Designing a minibinder against a Bacillota phosphotyrosine phosphatase domain

The starting design is a 65-residue minibinder that meets its target, a phosphotyrosine protein phosphatase I domain-containing protein from Bacillota, with two strands, the loop between them and two helices. Every structure and binding outcome described here is computed, not measured.

Target sequence: MKDLMFVCTGNTCRSPMAEGLAKKMMGNKKAMILSRGISVNLEEPANLSAVNAMEKKHISIKNHKSKRFDPREVTDNMLILTMTSRHETYLKYHYPMLEDRVHALLAYINLTGNIEDPYGMNQEVYDQCADQLEAAISKLMDQLDQ

Starting binder sequence: NFLQQRYESDEGRIATIGQAYQQMLENGVSEADAIEILQEAFRQGLSPREAARFANREGLRRLSQ

Predicted structure:
């Protein structure tokens, strides 16, 4: 099984939800699943609206703490999946040795667009983001099983 | 008023304390608790960004009890 790392900006909204969804879908399979942020200064819990969106799917991210992306954590078989193409471009620019590991999530599964930032928006926007992530990660898992 | 105070989030968006308050309510923090949490943040002299982070942490803590 490939190891997975999901990356967004703050690691408090999008990528913690992606991590929780991926862990649930992976079940008992042995793989490291992480999430990180490009711009993280302090450890913070996930956003309340992200926690609530995950609770609606029976997934707990209450114990999540935000962490900055660190290339030393990338394992030999790790796939790095970014929420947006801008995140992808940023990581490839700053860590060119990881170029073949980094992909925008939606592009990797042959979809257009980005997982847009829900911060500052109402609960419905977080729920829609969680649904989008669930569909995308389900497709990712199907591809990885092949 | 204090609800209109702005801050840059951990995600880089500009938000208001009023949005942090509303998010606590939407997530099941009682109005009384949300007011108490924000009053405590301001008694501590926290900046708007620090207050929003405090509200997120305290809101989660109260929902976990």
């Amino acid at each position: 099984m490939k190891d997975l790392m999901f990356v967004c900006t703050g690691n408090t909204c999008r990528s913690p939800m992606a991590e929780g969804l991926a862990k649930k879908m992976m079940g008992n399979k042995k793989a490291m699943i992480l999430s990180r942020g490009i711009s993280v200064n302090l450890e913070e819990p996930a956003n309340l609206s992200a926690v609530n969106a995950m609770e609606k799917k029976h997934i707990s991210i209450k114990n999540h703490k935000s962490k900055r992306f660190d290339p030393r954590e990338v394992t030999d078989n790790m796939l790095i999946l970014t929420m947006t193409s801008r995140h992808e471009t940023y990581l490839k620019y700053h860590y060119p040795m990881l170029e073949d590991r980094v992909h925008a999530l939606l592009a990797y599964i042959n979809l257009t667009g980005n997982i847009e930032d829900p911060y500052g928006m109402n609960q419905e926007v977080y729920d829609q983001c969680a649904d989008q992530l669930e569909a995308a990660i389900s497709k990712l898992m199907d591809q990885l099983d092949q | 008023n204090f609800l209109q105070q702005r801050y840059e989030s951990d995600e880089g968006r500009i938000a208001t304390i009023g949005q942090a308050y509303q998010q606590m309510l939407e997530n099941g923090v009682s109005e009384a608790d949300a007011i108490e949490i924000l009053q405590e943040a301001f008694r501590q002299g926290l900046s708007p960004r620090e207050a929003a982070r405090f509200a997120n942490r305290e809101g989660l803590r109260r929902l976990s009890q």

The binder's strands gather around target Tyr119, while its loop places Glu11 in a salt bridge with target Arg14. Binder helix 1 runs along the target's Gly120 to Gln123, and helix 3 lies against the surface formed by target Glu44, Pro45, Leu48 and Val51. Each step edits the binder and compares the result with the parent, the best design so far.

Step 1. Against the starting design, Ala15Val in strand 2 together with Asn27Gly in helix 1 is predicted to make a far better binder. Valine keeps alanine's contact with target Tyr119 and also reaches Gly120. Glycine gives up a hydrogen bond to target Ser49 and most of the contact with Leu48. Meanwhile binder Tyr7 packs against target Tyr119, and binder Glu11 shifts from target Gly10, Thr12 and Cys13 to Thr9. The binder may be seated better, though neither edit can be credited separately. Both are carried forward.

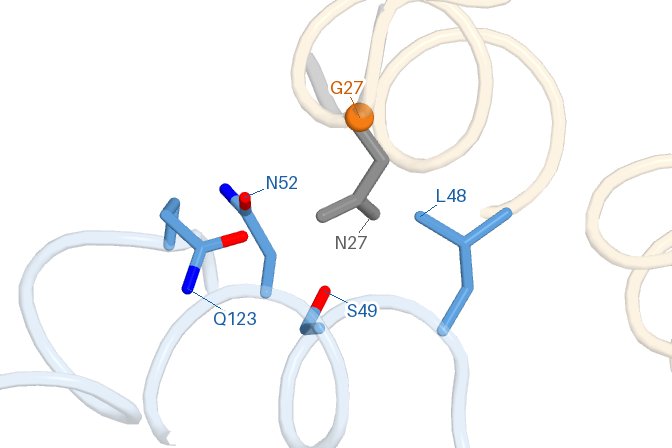
Asn27Gly near target Leu48, Ser49, Asn52 and Gln123, with the old side chain in gray, the new residue in orange and the target's residues in blue. Only one of the repeated predictions is pictured each time, with dashes for its possible hydrogen bonds; the text follows the consensus of the predictions, so the two can differ.

Step 2. For Glu11Lys in the loop with Gln19Asn in helix 1, the computed outcome is strongly negative for binding. The parent's glutamate pairs with target Arg14 and hydrogen-bonds to Thr9 and His87. Lysine loses these interactions and brings a positive charge near the arginine. Since Asn19 keeps glutamine's bond to the backbone of target Gly120, the charge reversal is the likelier cause. The parent stays.

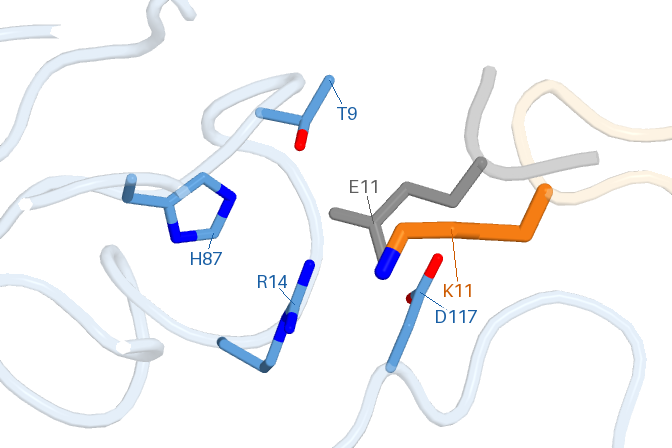
Glu11Lys with target Thr9, Arg14, His87 and Asp117.

Step 3. With Gln23Lys in helix 1 and Leu63Phe in helix 3, predicted binding is much lower. Gln23 hydrogen-bonds to target Asn47 and Ser49 and rests on Leu48, whereas lysine merely lies against Asn47. Phenylalanine extends leucine's contact with target Leu48 to Val51 and Glu55, but this broader packing does not rescue the pair, and both are dropped.

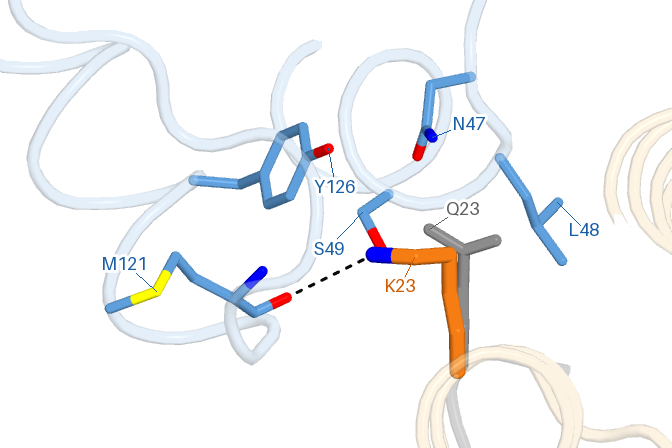
Gln23Lys with target Asn47, Leu48, Ser49, Met121 and Tyr126.

Step 4. After Arg13Ala in strand 2 and Leu63Asp in helix 3, the binder is expected to lose much affinity. The variant cannot be placed reliably on the target, so its contacts are unknown. In the parent, Arg13 bonds to the backbone of target Asp117 and Tyr119 and lies against Met121, while Leu63 covers target Leu48. Removing the long arginine or setting a charge against a hydrophobic residue could each be costly. Neither edit is kept.

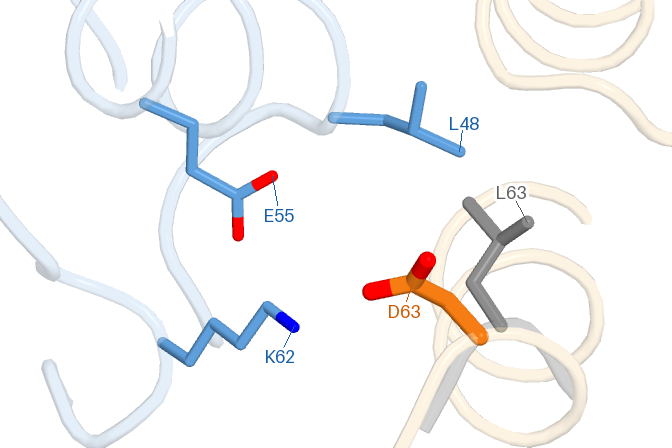
Leu63Asp laid onto the parent's pose, with target Leu48, Glu55 and Lys62.

Step 5. Versus the parent, Glu11Asp with Leu60Val in helix 3 is predicted to bind far worse. Aspartate, one carbon shorter than glutamate, loses the links to target Arg14, Thr9 and His87 yet stays near the like-charged Asp117. Valine keeps leucine's contacts with target Pro45 and Leu48 but misses Val51. Both side chains appear too short, although their effects cannot be separated. The parent stands.

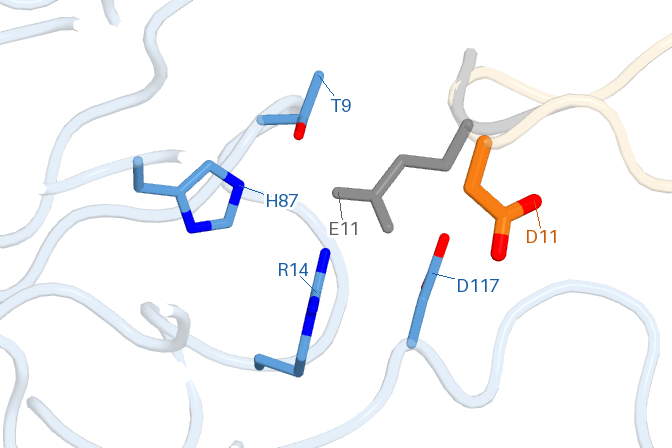
Glu11Asp with target Thr9, Arg14, His87 and Asp117.

Step 6. If Gly59Ala is introduced in helix 3, the predicted verdict for binding is improvement. Both residues only graze target Leu48, so the contacts do not explain the gain. Alanine favors a helix more than glycine does and may steady this one while adding little bulk. The edit joins the parent.

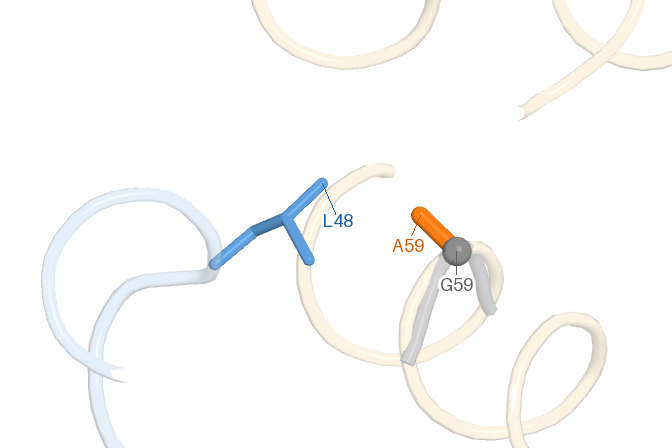
Gly59Ala beside target Leu48.

Step 7. Glu11Tyr is predicted to leave a far poorer binder than the parent. Tyrosine preserves the hydrogen bonds to target Thr9 and His87 and the packing against Thr9 and Asp117, and it removes the like charge near Asp117. What it lacks is the salt bridge to target Arg14, which suggests that neutral hydrogen bonds cannot replace that charge pairing. Glutamate is retained.

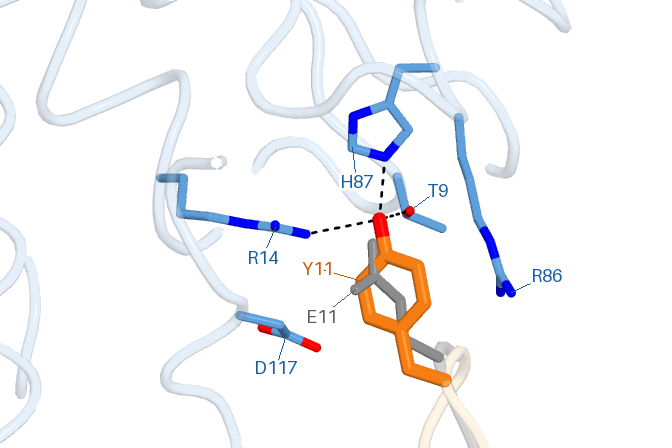
Glu11Tyr with target Thr9, Arg14, Arg86, His87 and Asp117.

Step 8. The computed outcome of Glu11Ala is negative for binding. Alanine touches only target Asp117, giving up the salt bridge and hydrogen bonds. The loss is nevertheless milder than with tyrosine, perhaps because a small residue is easier to accommodate than a large ring. The edit is set aside.

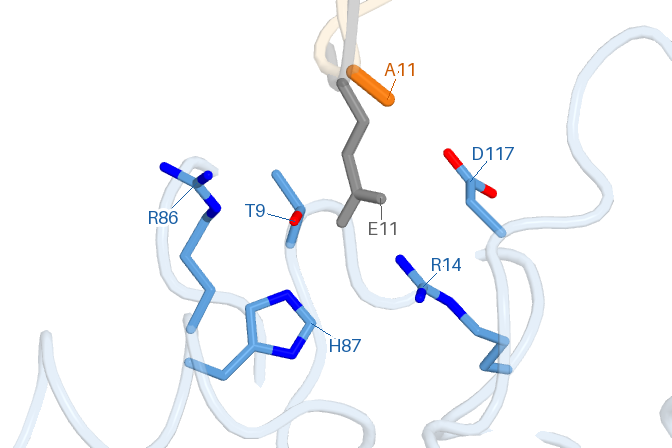
Glu11Ala with target Thr9, Arg14, Arg86, His87 and Asp117.

Step 9. For Glu11Ser with Glu26Asp in helix 1, modelled binding is lower. Serine hydrogen-bonds to target Asp117 but, like every replacement tried here, makes no salt bridge to Arg14. The shorter Asp26 loses glutamate's bond to the backbone of target Gln123 and scarcely reaches that residue. Either loss could contribute, and the parent is unchanged.

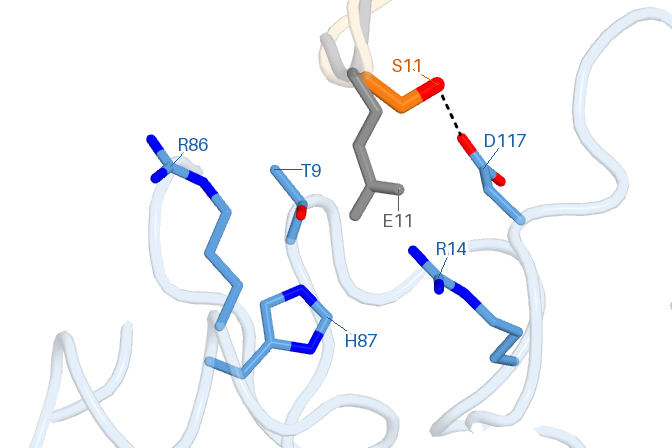
Glu11Ser with target Thr9, Arg14, Arg86, His87 and Asp117.

Step 10. After Glu26Arg and Leu60Met, the binder is expected to show a loss in affinity. Arginine forfeits the backbone bond to target Gln123 and finds no lasting partner. Methionine keeps leucine's contacts with target Pro45, Leu48 and Val51 and adds Lys62. The lost bond is a plausible cause, though the more flexible methionine may also carry a cost. Both are discarded.

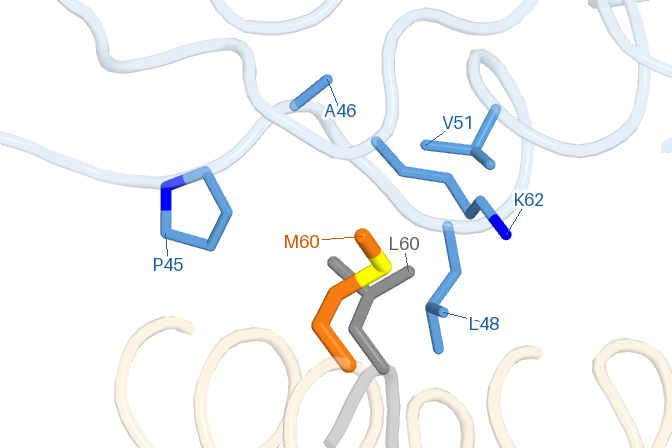
Leu60Met with target Pro45, Ala46, Leu48, Val51 and Lys62.

Step 11. Compared with the parent, Arg57Lys in helix 3 is predicted to bind about equally well. Lysine still rests on target Pro45 but loses the salt bridge to Glu44, which binder Arg53 takes over. This suggests that either neighbor can supply the positive charge. With no gain, Arg57 stays.

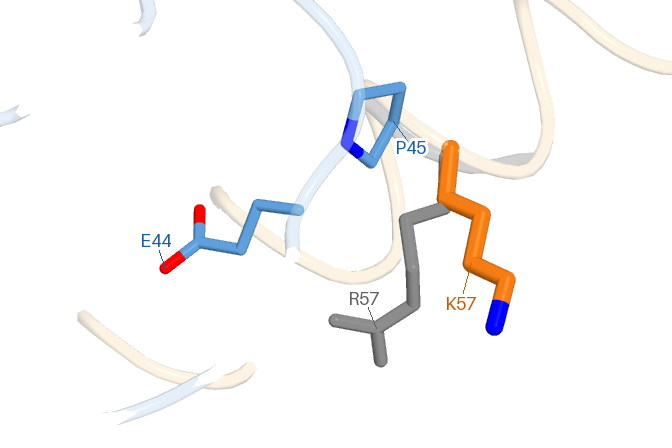
Arg57Lys with target Glu44 and Pro45.

Step 12. If Ala59Leu and Leu60Ile are introduced together, the predicted verdict is impaired binding. Leu59 packs against target Leu48, which alanine only brushes, and Ile60 retains the contacts with target Pro45, Leu48 and Val51. Neither position loses a partner, so the contacts leave the decline unexplained. The pair is not carried forward.

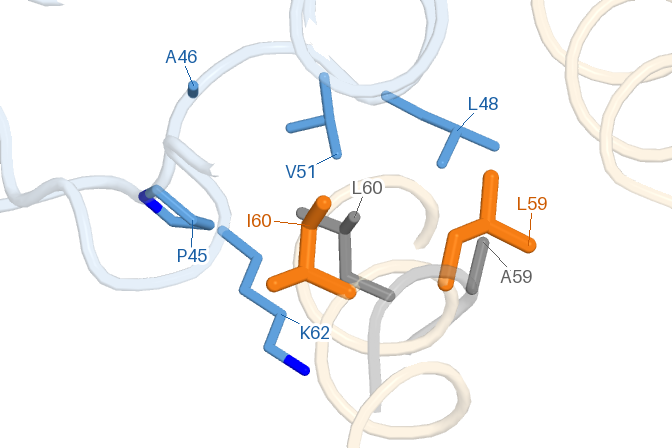
Leu60Ile and Ala59Leu with target Pro45, Ala46, Leu48, Val51 and Lys62.

Step 13. On its own, Gln23Lys is predicted to make a much poorer binder. Lysine here hydrogen-bonds to target Ser49 and the backbone of Met121, but loses the bond to Asn47 and the packing on Leu48. The site seems to suit a neutral amide, which can both donate and accept hydrogen bonds. This edit could by itself account for the loss in step 3, leaving the effect of Leu63Phe unknown. Glutamine is kept.

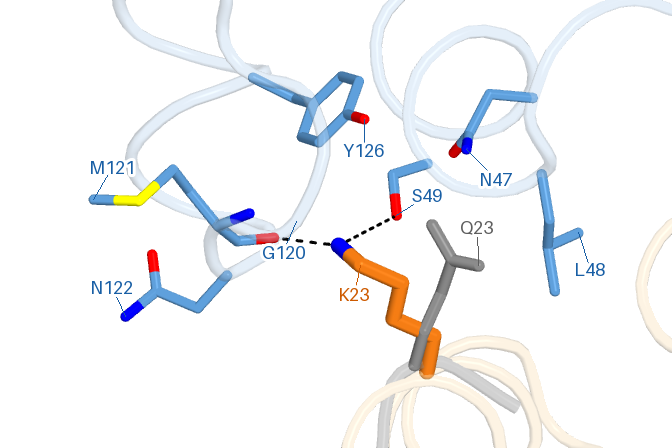
Gln23Lys with target Asn47, Leu48, Ser49, Gly120, Met121, Asn122 and Tyr126.

Step 14. Computed against the parent, Ala59Leu alone is strongly negative for binding. Leucine again adds contact with target Leu48. As it also favors helices, its bulk is the likelier problem, perhaps disturbing how helix 3 sits. The milder loss in step 12 suggests that Ile60 partly offsets it. Alanine remains.

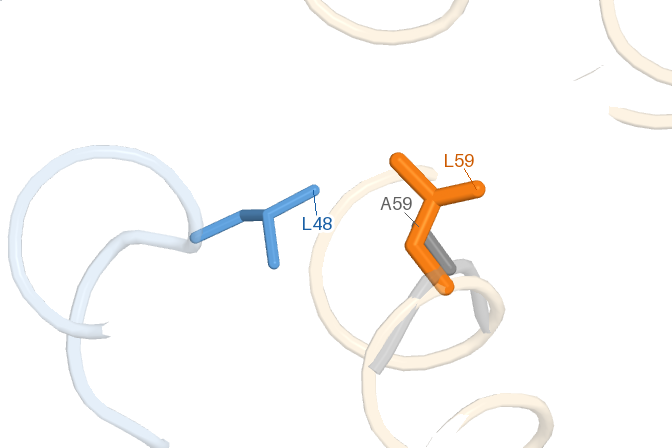
Ala59Leu beside target Leu48.

Step 15. For Asn56Thr in helix 3, predicted binding is far lower, and no trustworthy arrangement of the complex emerges. The parent's asparagine bonds to the backbone of target Ala46 and Leu48 and lies against Asn47. Threonine is shorter, branched and without an amide, so it probably cannot reproduce this anchor. The edit is dropped.

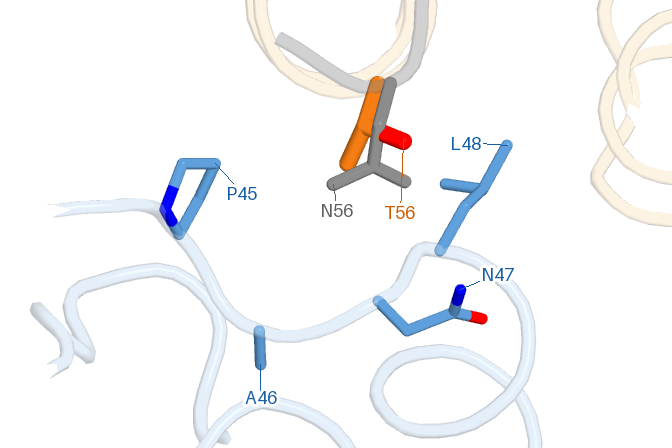
Asn56Thr with target Pro45, Ala46, Asn47 and Leu48.

Step 16. After Ala52Val and Arg53Phe, both in helix 3, the binder is expected to suffer a large loss in affinity. Valine, like alanine, hardly meets target Tyr119. Phenylalanine still lies against target Glu44 but offers no complementary charge. Elsewhere, binder Asp10 gains a hydrogen bond to target Ser39, while binder Val15 and Gln19 both lose hold of target Gly120. The pair may shift the binder's seating, and neither edit is kept.

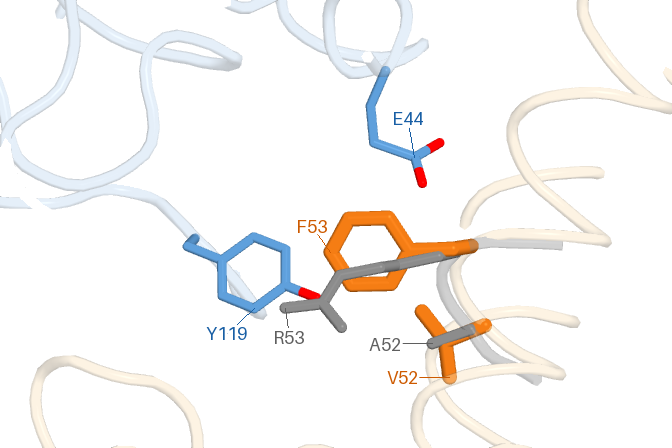
Arg53Phe and Ala52Val with target Glu44 and Tyr119.

Step 17. Relative to the parent, Gln19Glu with Ala52Leu is predicted to bind far worse, and its position on the target is uncertain. Glutamate lacks the hydrogen-bond donor that glutamine probably offers to the backbone of target Gly120. Leucine may crowd alanine's place near target Tyr119, as valine may have done in step 16. Neither explanation is tested separately, and the parent stands.

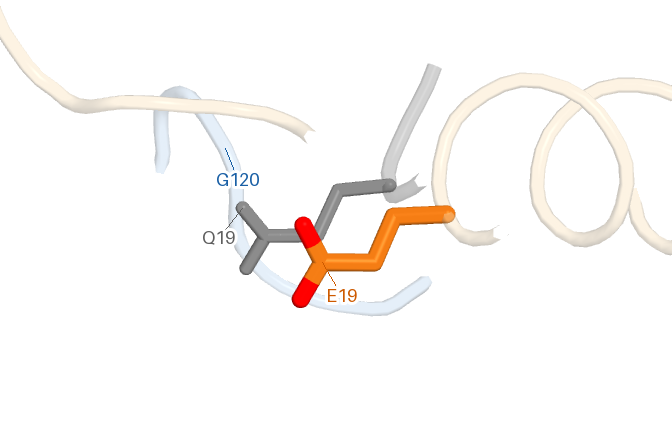
Gln19Glu with target Gly120.

The best design overall is that of step 6, carrying Ala15Val, Asn27Gly and Gly59Ala. It is predicted to bind far better than the start, with a confidently modelled interface.

Final binder sequence: NFLQQRYESDEGRIVTIGQAYQQMLEGGVSEADAIEILQEAFRQGLSPREAARFANREALRRLSQ

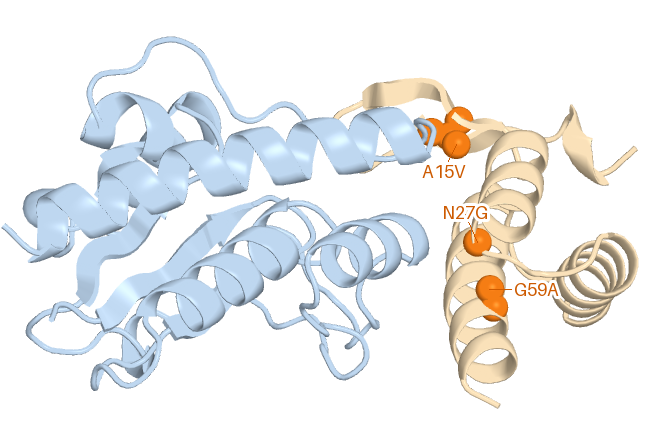
The final complex, with the target in pale blue, the binder in pale orange and the side chains that differ from the start as orange spheres.

Against this target, the predictions favor glutamate at binder position 11, with the charge and reach to pair with target Arg14. They also favor amides at binder Gln23 and Asn56, which hydrogen-bond along the target's Ala46 to Ser49. Single edits support all three choices, as they do a small alanine at binder position 59. Valine at 15 and glycine at 27 are favored as a pair.

With less certainty, because the evidence comes from paired edits, the predictions favor keeping binder Arg13, Gln19 and Glu26 bonded to the backbone of the target's Asp117 to Gln123 stretch, and hydrophobic residues at binder positions 60 and 63 over target Leu48. A positive charge near target Glu44 also appears useful, with lysine tolerated at binder position 57. The changes to avoid are losing the Arg14 salt bridge, replacing the anchoring amides, and adding bulk at binder position 59 or possibly 52, since more contact does not by itself improve predicted binding.